# Reading an antibody interface on a molybdopterin synthase subunit

The surface this antibody covers is mostly strands and loops, where exposed hydrophobic side chains lie among acidic and basic ones. It belongs to the molybdopterin synthase sulfur carrier subunit from Mortierellaceae, and the binder is an Fv, a pair of heavy-chain and light-chain variable domains.

Target: MTQHFKVLYFASAKDASKTDGDKFEWSDNINAEALTKLLLERHPDLAPILKISMFAVNMEYMDQDNSWTVQPGDEVAIIPPVSGG

Starting design: VH: EVQLVQSGAEVKKPGASVKVSCKASGYNFTKYSIHWVRQAPGQGLEWIGGIYPLIRATKYRQKFQGRVTMTADTSTSTVYMELSSLRSEDTAVYYCARTEYLITDGGTFLTIGVWGQGTLVTVSS VL: DVQVTQSPSSLSASVGDRVTITCRSSQSTDDPYSFNELSWYLHKPGKAPQLLIYEASNRASGVPDRFSGSGSGTDFTLTISSLQPEDFATYYCMQEDFLIYTFGQGTKVEIK

Folding the sequences together gives this model.
Amino acid sequence: MTQHFKVLYFASAKDASKTDGDKFEWSDNINAEALTKLLLERHPDLAPILKISMFAVNMEYMDQDNSWTVQPGDEVAIIPPVSGG
Amino acid sequence: EVQLVQSGAEVKKPGASVKVSCKASGYNFTKYSIHWVRQAPGQGLEWIGGIYPLIRATKYRQKFQGRVTMTADTSTSTVYMELSSLRSEDTAVYYCARTEYLITDGGTFLTIGVWGQGTLVTVSS
Amino acid sequence: DVQVTQSPSSLSASVGDRVTITCRSSQSTDDPYSFNELSWYLHKPGKAPQLLIYEASNRASGVPDRFSGSGSGTDFTLTISSLQPEDFATYYCMQEDFLIYTFGQGTKVEIK
Repeated sequence: MTQHFKVLYFASAKDASKTDGDKFEWSDNINAEALTKLLLERHPDLAPILKISMFAVNMEYMDQDNSWTVQPGDEVAIIPPVSGG
Repeated sequence: EVQLVQSGAEVKKPGASVKVSCKASGYNFTKYSIHWVRQAPGQGLEWIGGIYPLIRATKYRQKFQGRVTMTADTSTSTVYMELSSLRSEDTAVYYCARTEYLITDGGTFLTIGVWGQGTLVTVSS
Repeated sequence: DVQVTQSPSSLSASVGDRVTITCRSSQSTDDPYSFNELSWYLHKPGKAPQLLIYEASNRASGVPDRFSGSGSGTDFTLTISSLQPEDFATYYCMQEDFLIYTFGQGTKVEIK
């Protein structure tokens, strides 16, 4: 049975991807680096956005490293910095 | 116990704005999104939009884009929905609702599960 | 925007009847560029909506097993196997697409 996870795009990430989100097939050991590669394969225009964005998984900010992996059913939010006000 | 308590009924004239509050309690406010759904008399449920308080991000139904603004105040665990340029067809009961985490074959699924009591907004000349 | 159409808009039924409500989405839940899930709600006047079914076929906590959901892609069905007096209400399907929610127009189930 194929498991999945979702990615949600906000702000400039939504603008660059031209969508509110994507569904990906889940596999073991998808860390931040692997996730970034998957996102760029789907949406190359995310490249400059991802360099400055944070990840939040199920509404919890993740460390900016490879210490965590995506789990089945996770919702991963791509959160670019917002410009000042 | 998870609760969403909304502000009281409002009566407005066409062209005005209304701001409805939704005070959340009994859970970690920033871990869930809050959504607004309305029901006009004799009509079905209509999703207006939602807000994620942690990241201050919003998503709005296209027909409300430009007329609706949702904000969150984490210090009071309160979400606000402001709808401007009111018309008579905006007369409705407005509900705030929180997402709920649910178990599925694919892991965790998130959908709307906890609702406030509703706020009647009446727009009349 | 996703369009969600329910059928029928209303029906009359007796206690004990089998009731079937359908929901059709303009956007498939299997679309690789869009992710969406379908839920079913019950709504009675003066009360908040109540979640019945999530992810097309899972019953929410406390929902009787006479309620069942099925379907995938664009076509979904809610079935009430033996209608009870408390089941006279309006039923809504709702499609989620990356935090964008779209309700069907509703199906009112009335006493015959």

All structures and binding outcomes here are computed, not measured. Numbering runs sequentially along each chain rather than following an antibody scheme. Each trial mutates the current lead, initially the starting design, and is compared with it. Mutations carry forward only when they produce a new lead.

## The loops around target Phe10, Lys23 and Asn58

Problem 1: Do heavy-chain K31I, I55F and Y101F with light-chain F98Y favor or disfavor binding?

Solution: They strongly disfavor predicted binding. The original residues supply a salt bridge to target Glu60 and packing around Phe10, Asn58 and Leu8. The mutant cannot be placed reliably, so contacts cannot explain the loss.

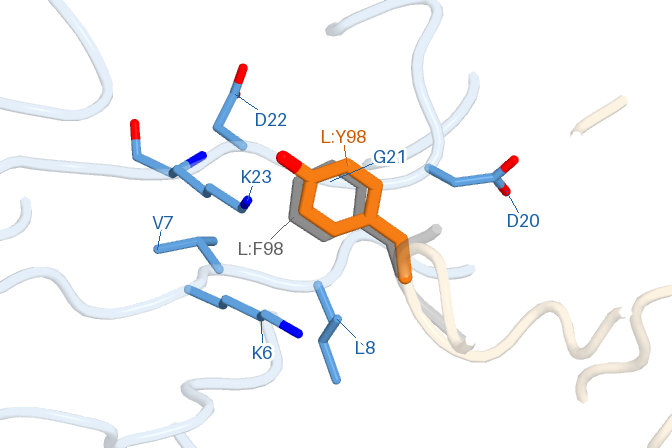
Light-chain F98Y, with the old side chain gray, the new one orange, and target residues including Lys6, Leu8 and Asp20 blue. Throughout, dashed lines are the polar contacts of just the one model drawn; the text counts only contacts that most of the models share.

Problem 2: Do light-chain P32F and F35E cost us anything in binding?

Solution: No, predicted binding holds. Phe32 reaches target His4 and Lys23, where proline made no lasting contact, while Glu35 largely gives up the old packing on Lys23. The changes may offset each other.

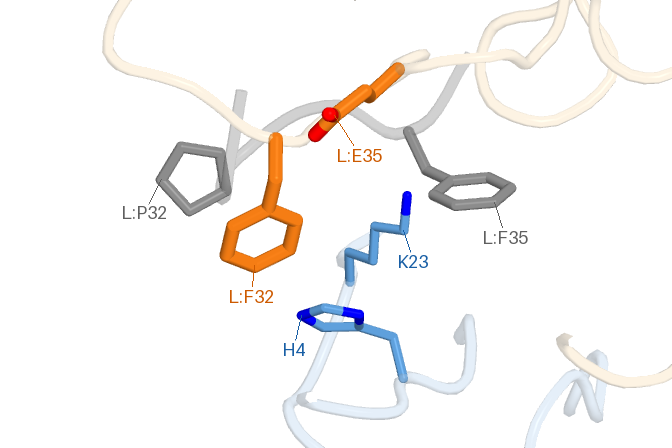
Light-chain P32F and F35E near target His4 and Lys23, with the old binder overlaid on the new pose.

Problem 3: How is binding affected by heavy-chain I55V, A57S, Y101W and G106Y?

Solution: Hardly at all, the prediction says. The smaller Val55 keeps target Phe10 and Ile79 but loses Met59 and Tyr61, and Ser57 stays against Phe10. Trp101 trades a hydrogen bond to the backbone of target Asn58 for packing on Glu75, while Tyr106 reaches target Met1.

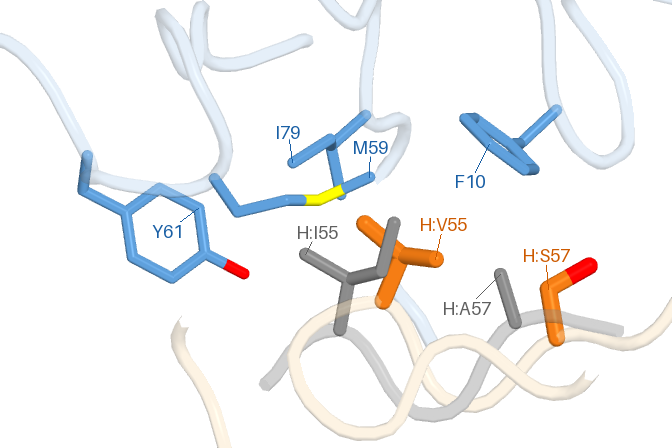
Heavy-chain I55V and A57S beside target Phe10, Met59, Tyr61 and Ile79.

Problem 4: Could heavy-chain Y101R and light-chain F98L cost the binder some of its grip?

Solution: No, the predicted grip tightens greatly, and this becomes the current lead. Arg101 keeps tyrosine's packing and hydrogen bond at target Asn58, and heavy-chain Asp105 gains a backbone hydrogen bond to target Gln3. Leu98 rests only on target Gly21, where phenylalanine also covered Lys6, Leu8, Asp20 and Asp22. Arginine may suit the target's acidic residues, but neither mutation can be credited alone.

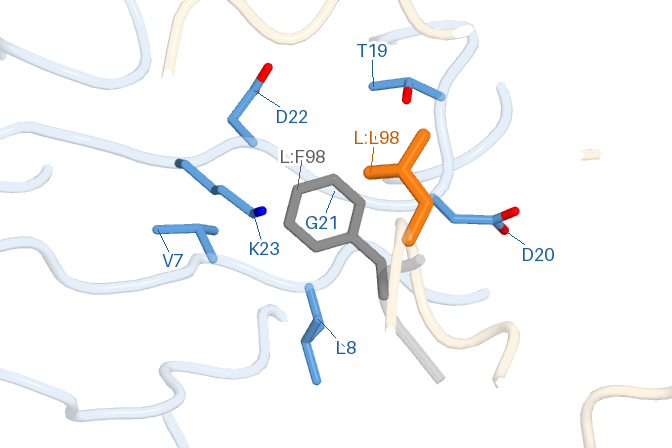
Light-chain F98L beside target Leu8, Asp20, Gly21 and Asp22.

## The charged contacts and the third heavy-chain loop

Problem 5: Do heavy-chain T30M and Y52F with light-chain E37Q and E96G help or hinder binding?

Solution: They are predicted to hinder it severely. Met30 still only grazes target Met59, and Phe52 packs there as tyrosine did. Light-chain positions 37 and 96, however, lose salt bridges to target Lys23 and Lys6, and heavy-chain Asp105 and Thr108 lose backbone hydrogen bonds to target Gln3 and Pro72. These polar losses are plausible causes.

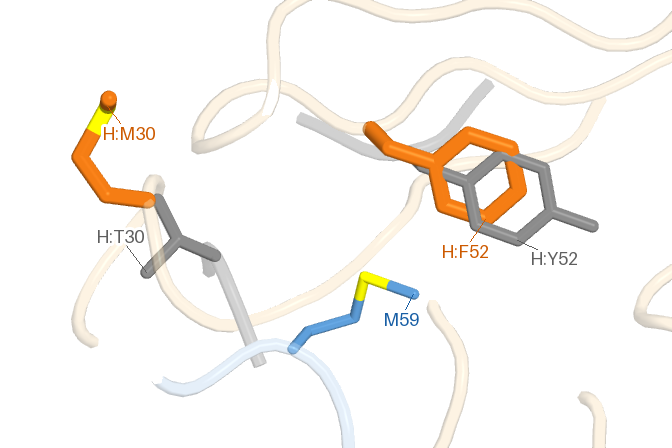
Heavy-chain Y52F and T30M around target Met59.

Problem 6: Is there a binding cost to heavy-chain K59N, R101S and G107R with light-chain Y33W?

Solution: Yes, a large predicted one. The mutations remove the side chains that bond to target Asp20 and Asn58 and add bulk at two glancing contacts. No dependable pose emerges, so the cause stays open.

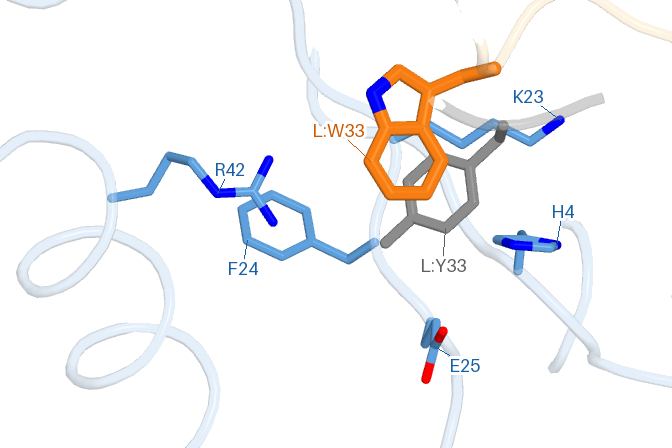
Light-chain Y33W near target His4, Lys23 and Arg42.

Problem 7: How does heavy-chain R101D affect binding?

Solution: Very negatively, in the prediction. Aspartate loses arginine's hold on target Asn58, the pose shifts, and the hydrogen bonds to target Gln3 and Pro72 disappear. A short, acidic side chain probably lacks the reach or charge to hold this loop in place.

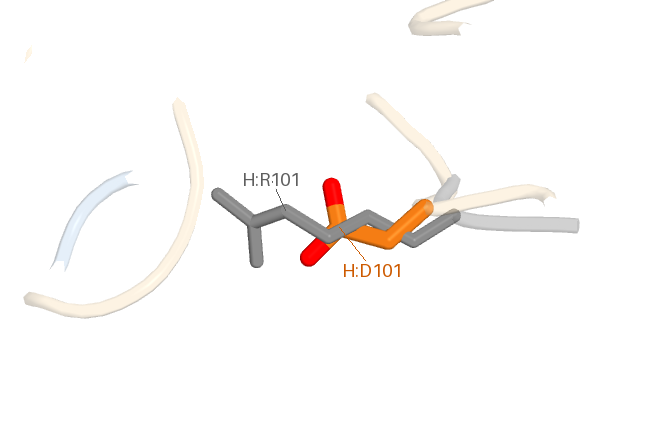
Heavy-chain R101D, with the old binder overlaid on the new pose and no target residue close enough to draw.

## Across the face, from target Leu8 to Tyr61

Problem 8: Could heavy-chain L54K and I55L with light-chain Y33N and E37D loosen the grip?

Solution: Yes, the modelled grip loosens sharply. Lys54 exchanges packing on target Met59 for a salt bridge to Glu60, and Leu55 leaves target Phe10 for Ala56 and Tyr61. Asn33 remains marginal, the shorter Asp37 loses the bridge to target Lys23, and the bonds to target Gln3 and Pro72 vanish again. The new salt bridge apparently cannot make up the difference.

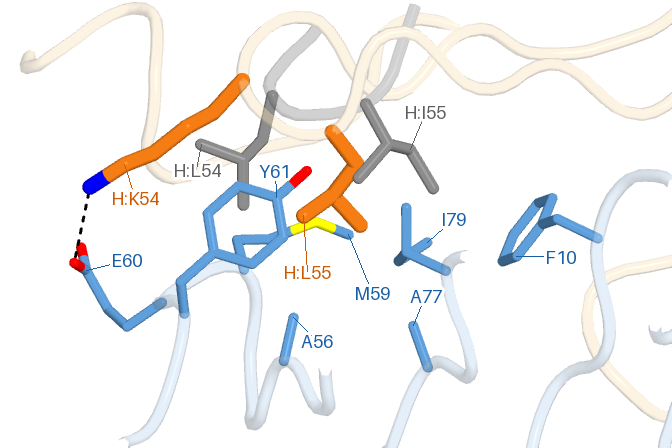
Heavy-chain I55L and L54K among target Phe10, Met59, Glu60 and Tyr61.

Problem 9: Do heavy-chain K31N and light-chain D31Q, E37D and L99R favor or disfavor binding?

Solution: They disfavor it in the model. Heavy-chain Asn31 loses lysine's salt bridge to target Glu60. On the light chain, Gln31 stays out of contact, Asp37 bridges target Lys6 as well as Lys23, and Arg99 keeps target Leu8 while adding Phe10 and a bridge to Asp20. The lost bridge may outweigh these gains.

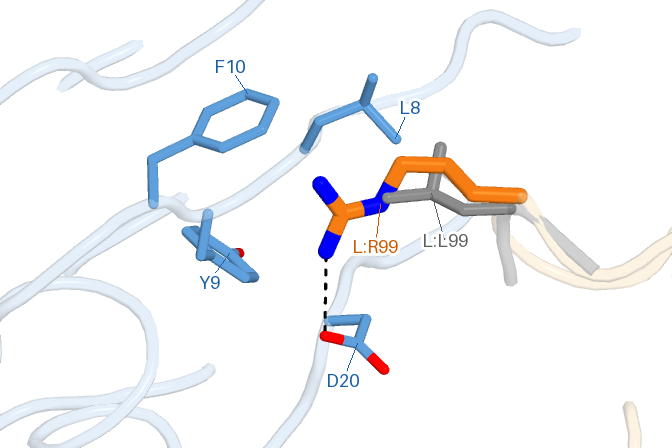
Light-chain L99R beside target Leu8, Phe10 and Asp20.

Problem 10: Do heavy-chain L54I, R101K and G107E with light-chain Y33L cost any binding?

Solution: Yes, much of the predicted binding is lost. Ile54 and Lys101 preserve the old contacts, and Ile54 adds a backbone hydrogen bond to target Tyr61. Glu107 settles against target Pro72 and Gly73, and Leu33 against target Lys23. The bond to target Gln3 goes and light-chain Glu96 nears the like-charged target Glu75, but the contacts explain so large a drop poorly.

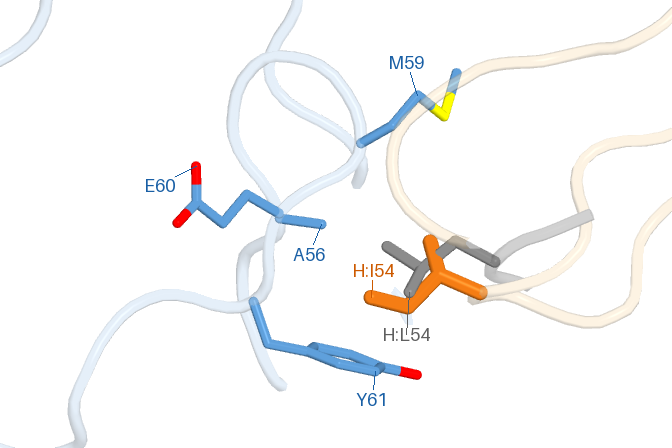
Heavy-chain L54I beside target Met59, Glu60 and Tyr61.

Problem 11: How is binding affected by heavy-chain R101N and D105G with light-chain Y33D and L99F?

Solution: It is predicted to fall steeply. Asn101 lets go of target Asn58, and Gly105 loses the bond to target Gln3. Asp33 gains a hydrogen bond to target His4, and Phe99 spreads from target Leu8 onto Lys6, Val7 and Glu75. Light-chain gains seem unable to replace the heavy-chain loop's hold.

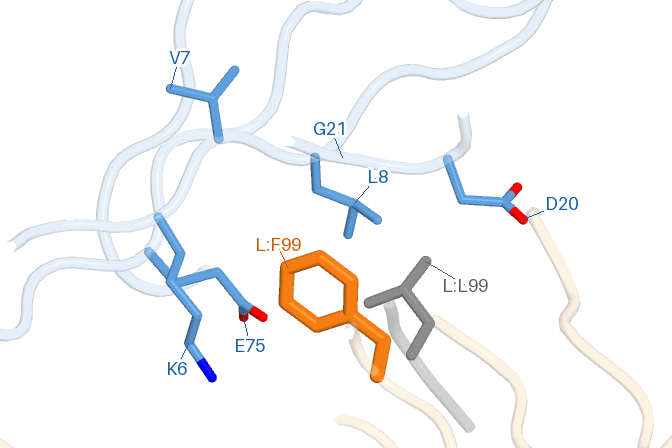
Light-chain L99F among target Lys6, Val7, Leu8 and Glu75.

Problem 12: Could heavy-chain I55Y cost the binder some grip?

Solution: No, the predicted grip stays about as before. Tyrosine keeps target Phe10 and Ile79, adds Ala56, Met59 and Ala77, and hydrogen-bonds to the Met59 backbone. The patch appears to have room for a ring without rewarding it.

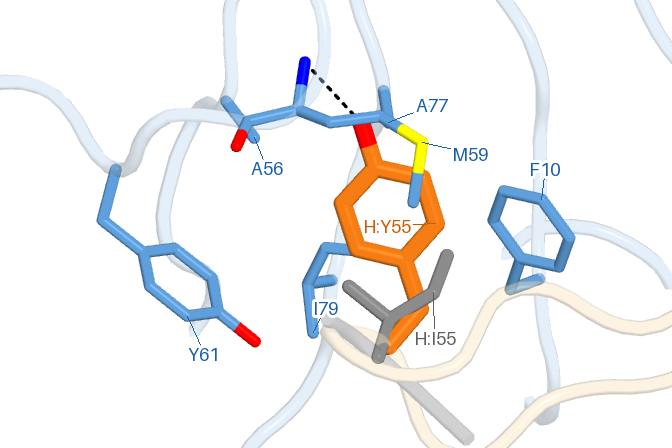
Heavy-chain I55Y among target Phe10, Ala56, Met59, Ala77 and Ile79.

Problem 13: Does heavy-chain K31N alone favor or disfavor binding?

Solution: It strongly disfavors predicted binding. Lysine's salt bridge to target Glu60 gives way to faint contact with Asn58 and Met59, suggesting that the charge pair matters. Trial 9 suffers less with this same mutation, so its light-chain changes may partly compensate.

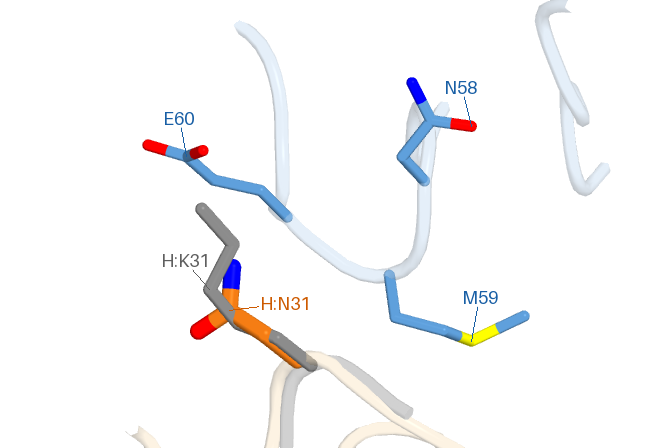
Heavy-chain K31N near target Asn58, Met59 and Glu60.

## Target Glu75 and the neighboring hydrophobic patch

Problem 14: Does heavy-chain L110H cost us anything in binding?

Solution: No, it gains predicted binding and gives us a new current lead. Leucine only brushes target Glu75, whereas histidine packs against it and hydrogen-bonds to the Gly73 backbone. A polar ring probably suits this acidic spot better than a hydrocarbon does. Heavy-chain Ile55 also picks up target Met59.

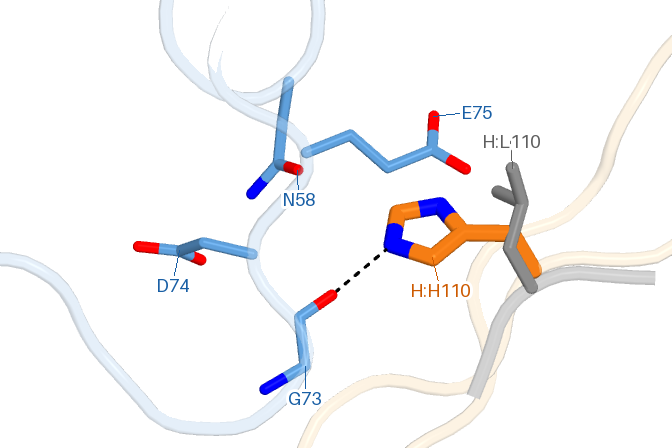
Heavy-chain L110H beside target Asn58, Gly73, Asp74 and Glu75.

Problem 15: What does light-chain L99I do to binding?

Solution: Little, according to the prediction. Isoleucine keeps target Leu8 but loses Phe10, and light-chain Phe35 comes off target His4. Those lost contacts appear dispensable here.

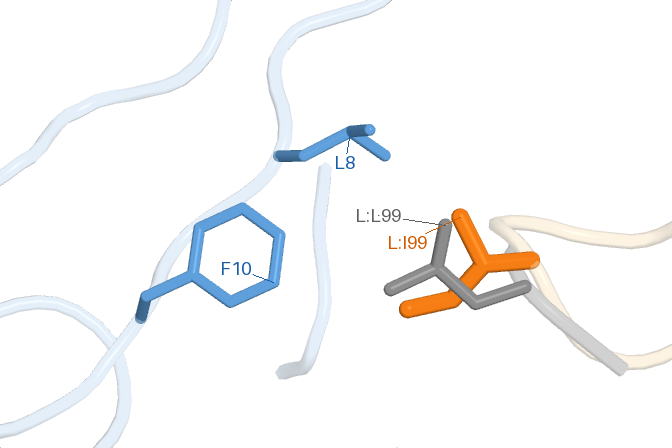
Light-chain L99I beside target Leu8 and Phe10.

Problem 16: Could heavy-chain L54I, R101K and G106P with light-chain L99F weaken the grip?

Solution: Yes, the modelled grip weakens. The pose shifts, with Ile54 withdrawing from target Met59 and Tyr61, Lys101 leaving target Asn58, and Phe99 only skimming target Leu8. Pro106, like glycine, makes only faint contacts. Both trials with Lys101 lose ground, but both also contain L54I, so lysine cannot be singled out.

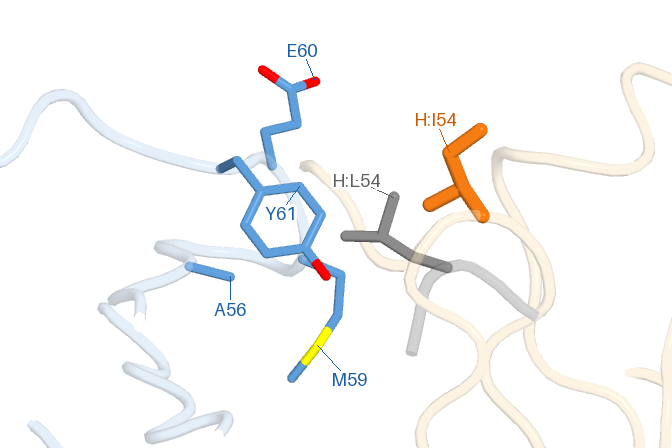
Heavy-chain L54I near target Ala56, Met59 and Tyr61.

Problem 17: Do heavy-chain I34M, R56N and A57E with light-chain E96K favor or disfavor binding?

Solution: They favor predicted binding, making this the current lead. Positions 34 and 56 stay off the target, and Glu57 packs on target Phe10 as alanine did. Glu96 paired with target Lys6 while sitting near Glu75; Lys96 reverses that arrangement, bridging target Glu75 and tolerating Lys6. Light-chain Glu37 and Leu98 now pack on that target lysine too. The charge swap may help, though it is not tested alone.

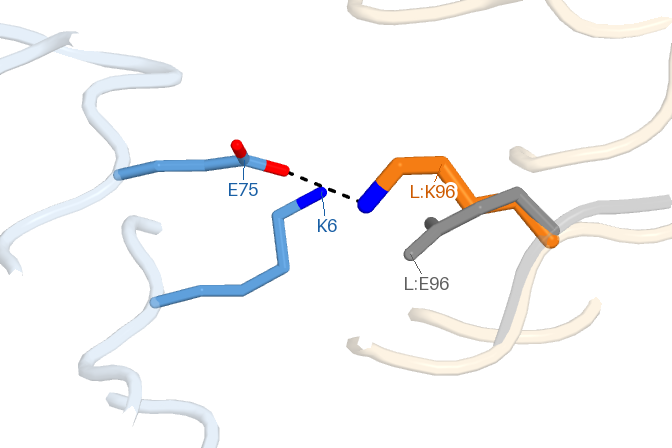
Light-chain E96K with target Lys6 and Glu75.

## The whole interface

The best design comes from trial 17 and is predicted to bind far better than the start, with a confidently modelled interface. It carries heavy-chain I34M, R56N, A57E, Y101R and L110H, plus light-chain E96K and F98L.

Final design: VH: EVQLVQSGAEVKKPGASVKVSCKASGYNFTKYSMHWVRQAPGQGLEWIGGIYPLINETKYRQKFQGRVTMTADTSTSTVYMELSSLRSEDTAVYYCARTERLITDGGTFHTIGVWGQGTLVTVSS VL: DVQVTQSPSSLSASVGDRVTITCRSSQSTDDPYSFNELSWYLHKPGKAPQLLIYEASNRASGVPDRFSGSGSGTDFTLTISSLQPEDFATYYCMQKDLLIYTFGQGTKVEIK

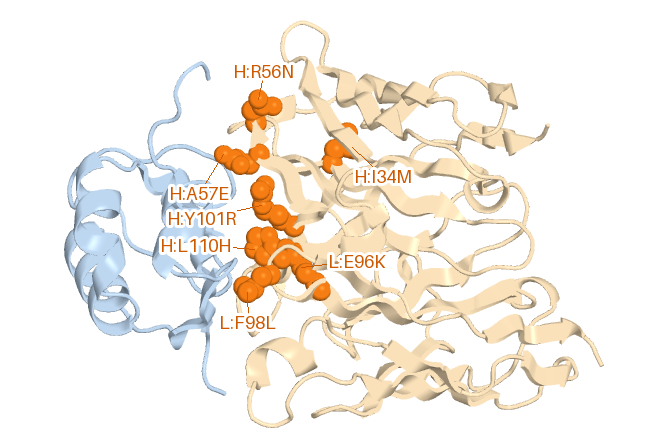
The final complex, with the target pale blue, the binder pale orange, and side chains that differ from the start as orange spheres.

The predictions favor a third heavy-chain loop rich in hydrogen bonds: a long, basic Arg101 at target Asn58, a polar His110 at target Gly73 and Glu75, and backbone bonds from Asp105 and Thr108 to target Gln3 and Pro72. They also favor keeping heavy-chain Lys31, although its bridge to target Glu60 is not among the final model's main contacts.

Hydrophobic side chains cover the nonpolar surface. Heavy-chain Tyr52, Leu54 and Ile55 lie over target Phe10, Met59, Tyr61 and Ile79, and light-chain Leu98 and Leu99 over target Leu8. Around them, the preferred design pairs charges: heavy-chain Lys59 with target Asp20, light-chain Lys96 with target Glu75, and light-chain Asp31, Glu37 and Asp97 with target Lys6 or Lys23.

The predictions argue most directly against aspartate at heavy-chain 101 and asparagine at heavy-chain 31, and more tentatively against combinations that strip the target's lysines of acidic partners. Extra bulk is no dependable remedy, since a larger side chain can touch more of this surface and leave predicted binding unchanged.